Substitutions in a nanobody directed at a bacterial plasmid stabilization system protein

The target was a bacterial plasmid stabilization system protein: MNYRVVFSSQAQEQLVELYRYIAEAASHDVAAQYTDAIVSYCESLRTFPLRGTPRDDVRPGLRITNYRKRTVIAFAVDADMVSIIGIFYGGRDHEALLREGGGIA

The starting nanobody, numbered sequentially along its chain, was: EVQLVESGGGVVQPGGSLRLSCAASGFKLSSYPMAWYRQAAGIERELIASIAFRVLKNYVDSVKGRFTISRDNSENTMYLQMNSLRAEDTGLYYCARLEDFGADPEYWGQGTLVTVSS

Modelled complex:
Amino acid sequence: MNYRVVFSSQAQEQLVELYRYIAEAASHDVAAQYTDAIVSYCESLRTFPLRGTPRDDVRPGLRITNYRKRTVIAFAVDADMVSIIGIFYGGRDHEALLREGGGIA
Amino acid sequence: EVQLVESGGGVVQPGGSLRLSCAASGFKLSSYPMAWYRQAAGIERELIASIAFRVLKNYVDSVKGRFTISRDNSENTMYLQMNSLRAEDTGLYYCARLEDFGADPEYWGQGTLVTVSS
């Protein structure tokens, strides 16, 4: 069974911010390639949604996985849906942001 | 040089469908946020749909559920599928390339006319 992958408004805003950051630092082409790869990785969760680490200790139902070294993807699986809650780049302390109610969404 | 060429406009009855195309050259369409704008007589161009990252699609409320924006990166072409057309959808349709999300478009096509009338 394939899950439907959806991106939260906060995850979408984080992708926009990342795109803008990379486009200024390098180019629009590099920014598009990198963000497109992150989106593709998130979409791959449709077939293997239980990868990553459960983190119910941070937020009920939360799972966390990494895309390469520098990107943390926070998501939840419910029924036939994978919800991308957040995309954290650059080694930021995602646990602190998720735990303190610094609100994804 | 950056070029955008719209096609697919025409005359259609209310309730009908059209598919607009925007062929891009001089850049990779997948590398930029792209949008469709519409201009009715006596009105400024209005954003109606935008696309980025293959998954970030936005629509103005008046076209949600009726219009679908998409792109084919292998053909460097963006599309607007327009279903359940209404008389108020009549206007010139432009594709546009944005430098950034929410910014005014940097490049425009020449427009393709859509007329919805019985």

All structures and effects on binding described here were predictions drawn from modelled interfaces, and none was measured.

Step 1. L56P, in CDR2 of the binder, was predicted to destabilize the complex. Leu56 had rested against Gln12 on a target helix, whereas the proline variant could not be placed on the target with confidence. Proline restricts the backbone and has less reach than leucine, so it may have both distorted the loop and given up that packing. The starting design remained the parent.

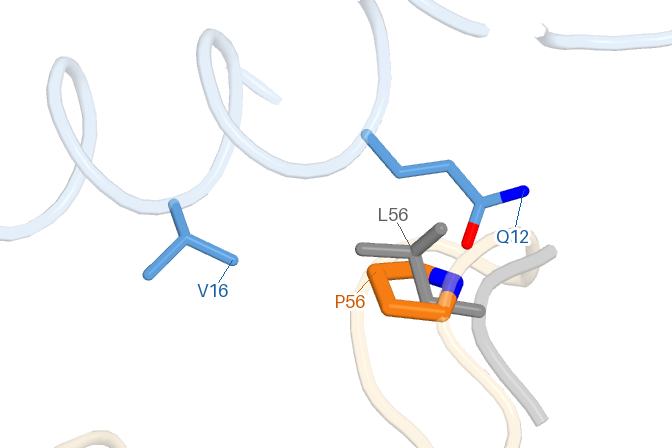
L56P beside target Gln12 and Val16, with the old side chain in gray, the new one in orange and target residues in blue. Dashes in these pictures mark polar contacts in a single prediction; the text counts only contacts that most of the models share.

Step 2. With P33L in CDR1, predicted binding was weaker. Pro33 had only grazed target Tyr19, and the leucine variant gave no reliable binding geometry from which to read new contacts. Leucine may have fitted poorly beside the aromatic ring or altered the loop in this parent, but the contacts did not establish a cause. The substitution was discarded.

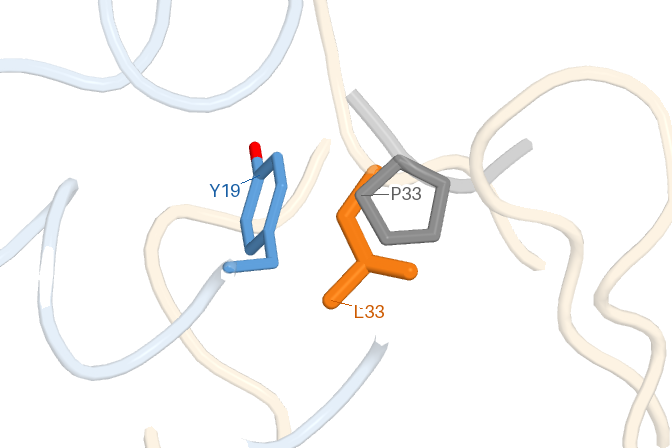
P33L shown with target Tyr19.

Step 3. The CDR2 substitution A52L was predicted to stabilize the complex. Ala52 had made no persistent contact with the target, while the longer leucine reached the helical residue Tyr19. Covering this aromatic side chain with a nonpolar group apparently outweighed the packing lost elsewhere, between binder Val55 and target Val39 and between binder Phe101 and target Tyr19. The A52L variant became the parent.

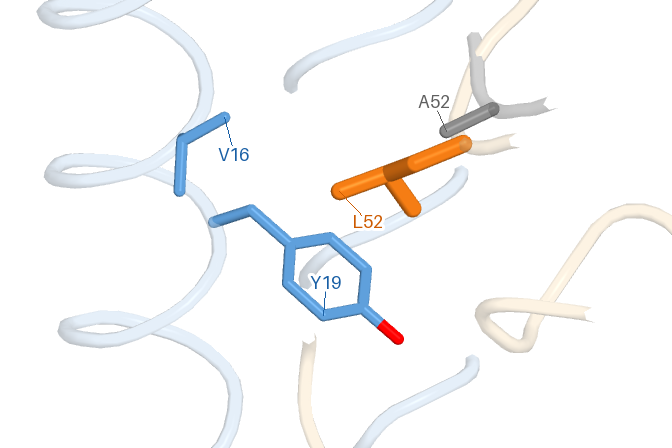
A52L shown with target Val16 and Tyr19.

Step 4. The variant carrying E99S in CDR3 was expected to be a weaker binder. Glu99 had formed a backbone hydrogen bond with target His28, and no dependable arrangement of the complex emerged with serine. Because serine has the same backbone groups, that bond alone did not explain the result. The acidic side chain may have helped to hold the loop in shape. Glu99 was retained.

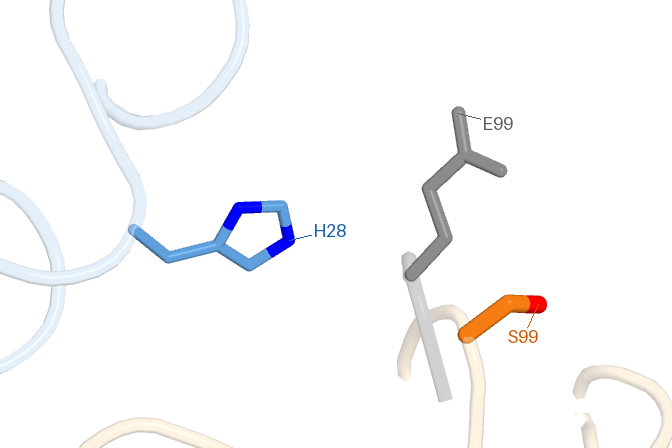
E99S alongside target His28.

Step 5. F101A, also in CDR3, gave weaker predicted binding. The ring of Phe101 had lain against target Val16, but the position of the alanine variant on the target was uncertain. A methyl group was probably too small to cover this nonpolar part of the helix. The parent was unchanged.

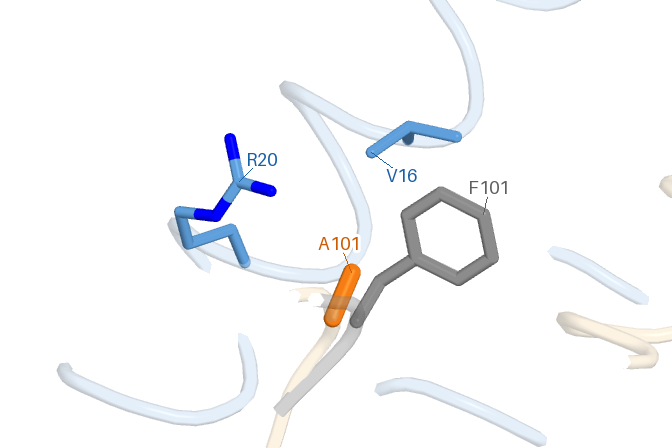
F101A with target Val16 and Arg20, the variant superimposed on the pose of the parent.

Step 6. E99D left predicted binding about the same. Asp99 had no lasting contact with the target, so the backbone hydrogen bond from this position to His28 was lost. Its neighbour in CDR3, Asp100, instead packed against His28 and hydrogen-bonded to it, giving up a salt bridge with target Arg20, and binder Val55 regained contact with target Val39. These exchanges appeared to balance. Together with step 4, the result suggested that an acidic group at position 99 mattered more than its exact reach. The parent kept Glu99.

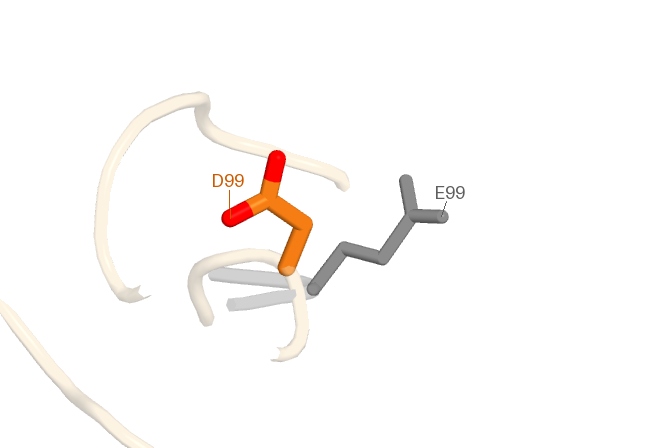
E99D, with the parent superimposed on the new pose and no target residue near enough to be drawn.

Step 7. L56V was expected to make the nanobody a stronger binder. In this parent Leu56 only brushed target Gln12 and Val16, whereas valine settled against both. Nearby in CDR2, Arg54 and Val55 gained packing against target Val39, although Phe53 lost its contact with Val16. The shorter, β-branched side chain may have let the loop sit closer to the helices without the backbone restriction of proline. The substitution was carried forward, making A52L+L56V the parent.

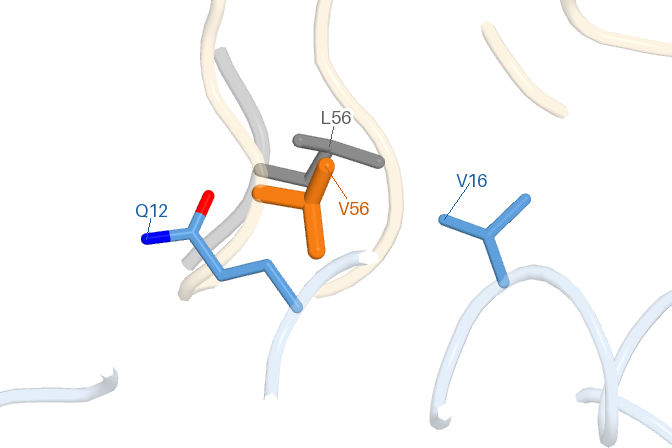
L56V beside target Gln12 and Val16.

Step 8. With F53N in CDR2, predicted binding was far stronger. Phe53 had packed against target Leu15, Tyr19 and Thr35, while asparagine made only glancing contact with Asp36 and Val39. Binder Val55 now reached target Gln12 and binder Val56 reached Leu15, although a salt bridge between binder Arg54 and target Asp36 was lost. The contacts of asparagine itself could hardly account for so large a gain. One interpretation was that the bulky ring, despite its own packing, had kept the rest of the loop from seating fully. A52L+F53N+L56V became the parent.

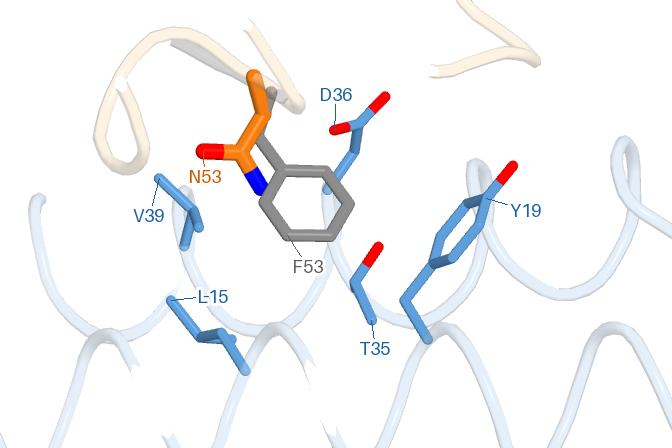
F53N among target Leu15, Tyr19, Thr35, Asp36 and Val39.

Step 9. P33I was predicted neither to stabilize nor to destabilize the complex appreciably. By this stage Pro33 of CDR1 lay against target Tyr19, and isoleucine preserved that contact, so the proline ring appeared dispensable. The contrast with leucine in step 2 could have reflected either side-chain shape or the intervening changes in CDR2. Pro33 stayed in the parent.

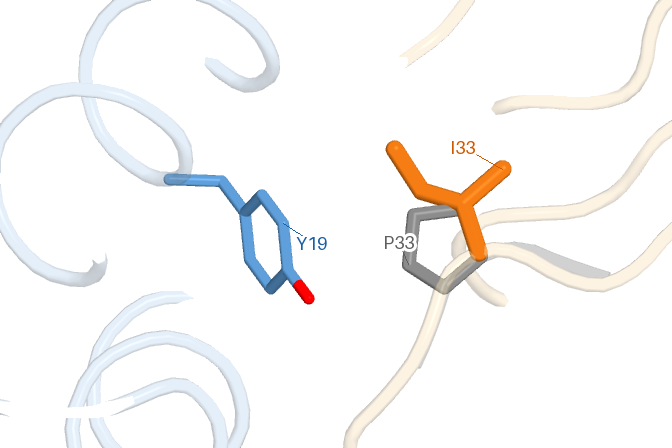
P33I next to target Tyr19.

Step 10. The L52I variant was expected to be a far weaker binder. Both isomers packed against target Val16 and Tyr19, and the only change elsewhere was that binder Phe101 replaced Asp100 in packing against target Arg20. These similar contacts did not explain the size of the loss. Branching next to the backbone may have strained CDR2 or spoiled a close fit available to leucine. Leu52 was kept.

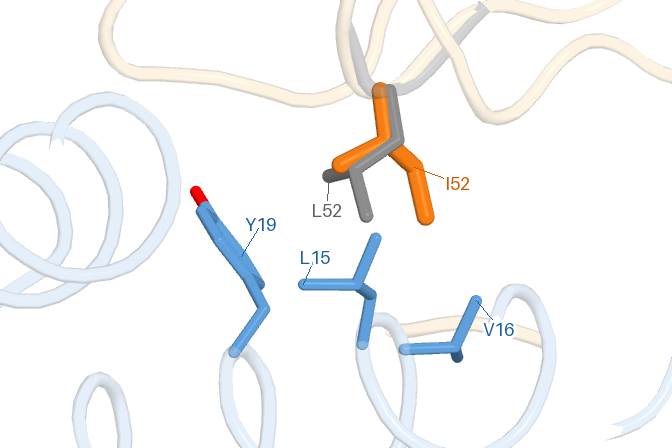
L52I shown with target Leu15, Val16 and Tyr19.

Step 11. D100V in CDR3 made little difference to predicted binding. Asp100 had both packed against target Arg20 and formed a salt bridge with it, whereas valine carried no charge and scarcely reached the arginine. The ion pair therefore seemed to contribute little overall, as can happen when attraction is offset by the cost of removing water from the charges. The substitution was not adopted.

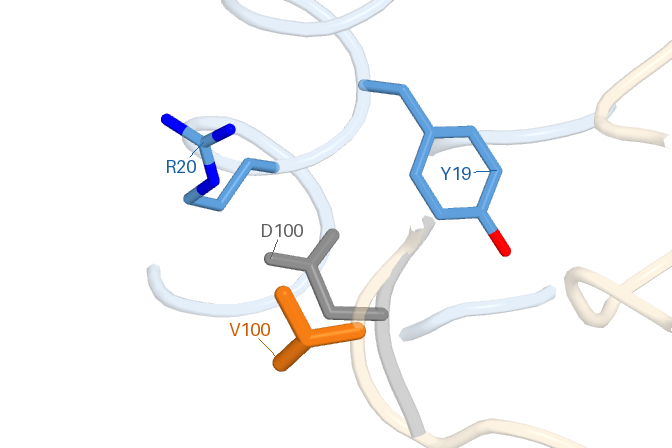
D100V beside target Tyr19 and Arg20.

Step 12. The variant with K28T in CDR1 was expected to bind about as well as the parent. Lys28 had made marginal contact with target Gln33, and the shorter threonine had no consistent partner on the target. The position probably lay too near the edge of the interface for the lost length and charge to matter. The parent was unchanged.

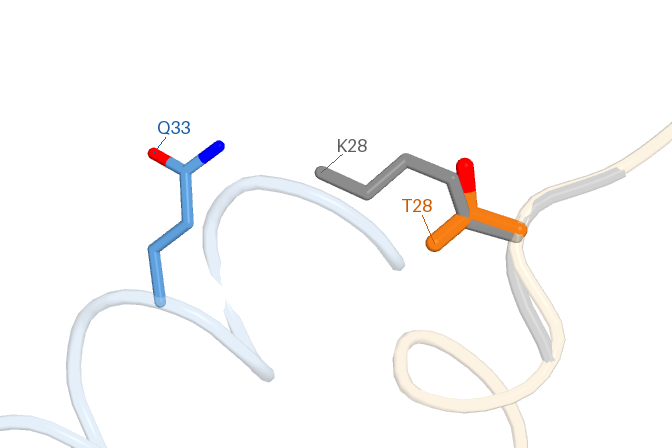
K28T shown with target Gln33.

Step 13. L52Y was predicted to destabilize the complex. Tyrosine maintained the packing of leucine against target Val16 and Tyr19 and added a hydrogen bond to Arg20. In CDR3, however, Asp100 lost both its packing and its salt bridge with Arg20, and Phe101 lost contact with Val16. The larger ring may have crowded CDR3 away from the helix. Given steps 5 and 11, the Phe101 contact was plausibly the costlier loss. The parent retained Leu52.

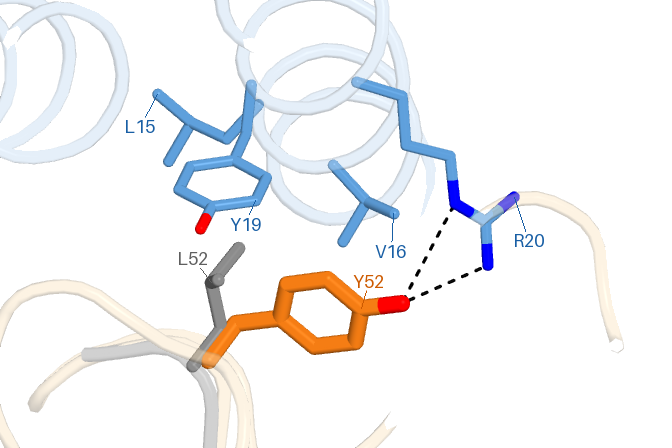
L52Y among target Leu15, Val16, Tyr19 and Arg20.

Step 14. After F101L, predicted binding was essentially unchanged. Leucine covered target Val16 as phenylalanine had, and binder Arg54 gained packing against target Glu43. Set against the alanine result, this suggested that position 101 needed enough nonpolar bulk to reach the helix but did not need an aromatic ring. The substitution was not carried forward.

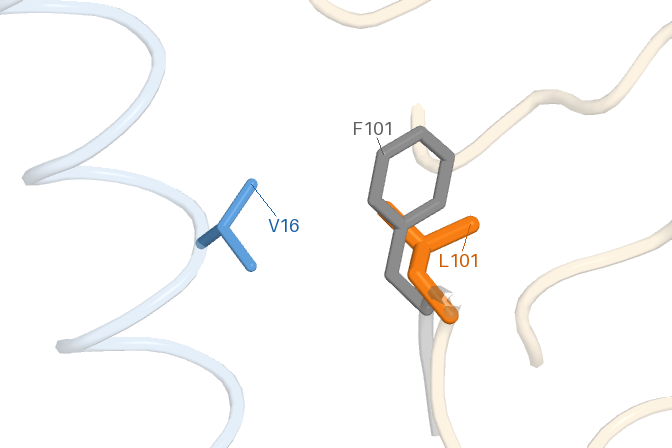
F101L next to target Val16.

Step 15. S31Y in CDR1 had no clear effect on the predicted stability of the complex. Tyrosine kept the backbone hydrogen bond to target Tyr19 and the packing against Asp29. It exchanged the hydrogen bond of serine to Asp29 for one to Gln33 and also lay against Ala32, while binder Arg54 recovered its salt bridge with target Asp36. The added contacts may only have compensated for the lost bond and the cost of ordering a larger side chain. Ser31 was retained.

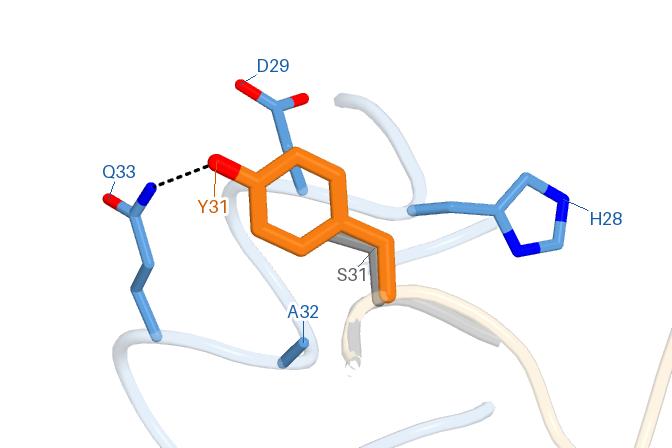
S31Y alongside target His28, Asp29, Ala32 and Gln33.

Step 16. R54S in CDR2 was expected to give a binder of similar strength. Arg54 had packed against target Val39, hydrogen-bonded to Ser40 and formed a salt bridge with Glu43, whereas serine merely skimmed Val39 and Glu43. The contacts did not explain this tolerance, although immobilizing and desolvating a long, charged side chain may have cost about as much as its interactions returned. The parent kept Arg54.

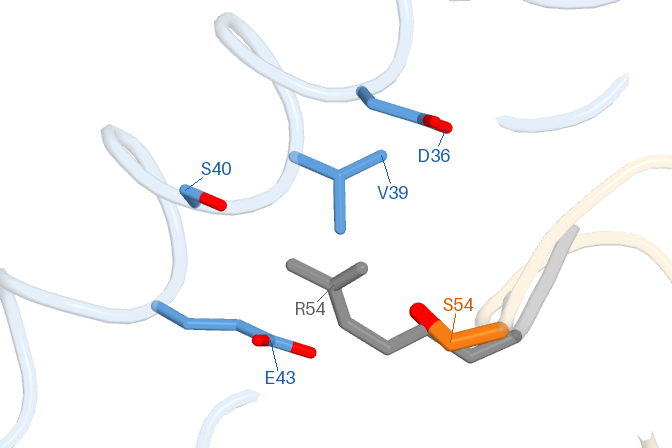
R54S shown with target Asp36, Val39, Ser40 and Glu43.

The best design overall was A52L+F53N+L56V, with all of its substitutions in CDR2. Its interface was modelled with confidence, and it was expected to be a far stronger binder than the starting nanobody. Its sequence was: EVQLVESGGGVVQPGGSLRLSCAASGFKLSSYPMAWYRQAAGIERELIASILNRVVKNYVDSVKGRFTISRDNSENTMYLQMNSLRAEDTGLYYCARLEDFGADPEYWGQGTLVTVSS

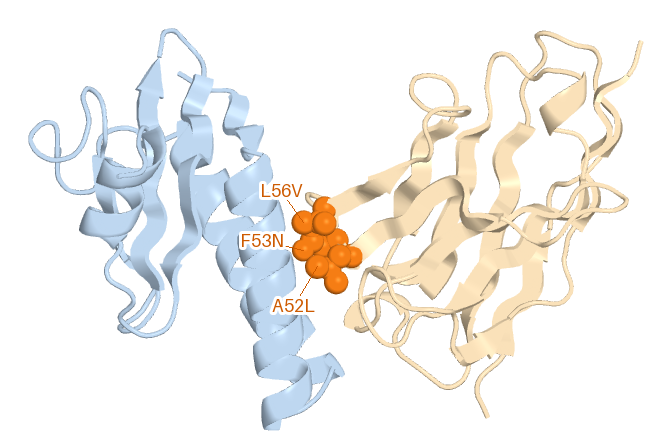
The whole final complex, with the target in pale blue, the binder in pale orange and the side chains changed by A52L+F53N+L56V as orange spheres.

Against this target, the predictions favored a compact CDR2 with close aliphatic packing on the helical surface formed by Gln12, Leu15, Val16 and Tyr19. Binder position 52 was best served by leucine, which covered target Val16 and Tyr19. Position 56 favored valine, against Gln12, Leu15 and Val16, and position 53 strongly favored the smaller, polar asparagine over phenylalanine. Binder Val55 extended the packing to target Phe7, Gln12 and Val39, although it was never varied. In CDR3, the predictions favored a sizeable nonpolar residue at position 101, either phenylalanine or leucine, over target Val16, and an acidic residue at position 99. CDR1 met target Tyr19, His28 and Asp29 through Ser31, Tyr32 and Pro33, and accepted tyrosine at 31 or isoleucine at 33. The charged binder residues at 28, 54 and 100 could each be replaced singly with little predicted effect, suggesting that fit mattered more than salt bridges. The choices to avoid, in the parents tested, were isoleucine above all at position 52, along with tyrosine or alanine there, phenylalanine at 53, proline at 56, leucine at 33, serine at 99 and alanine at 101.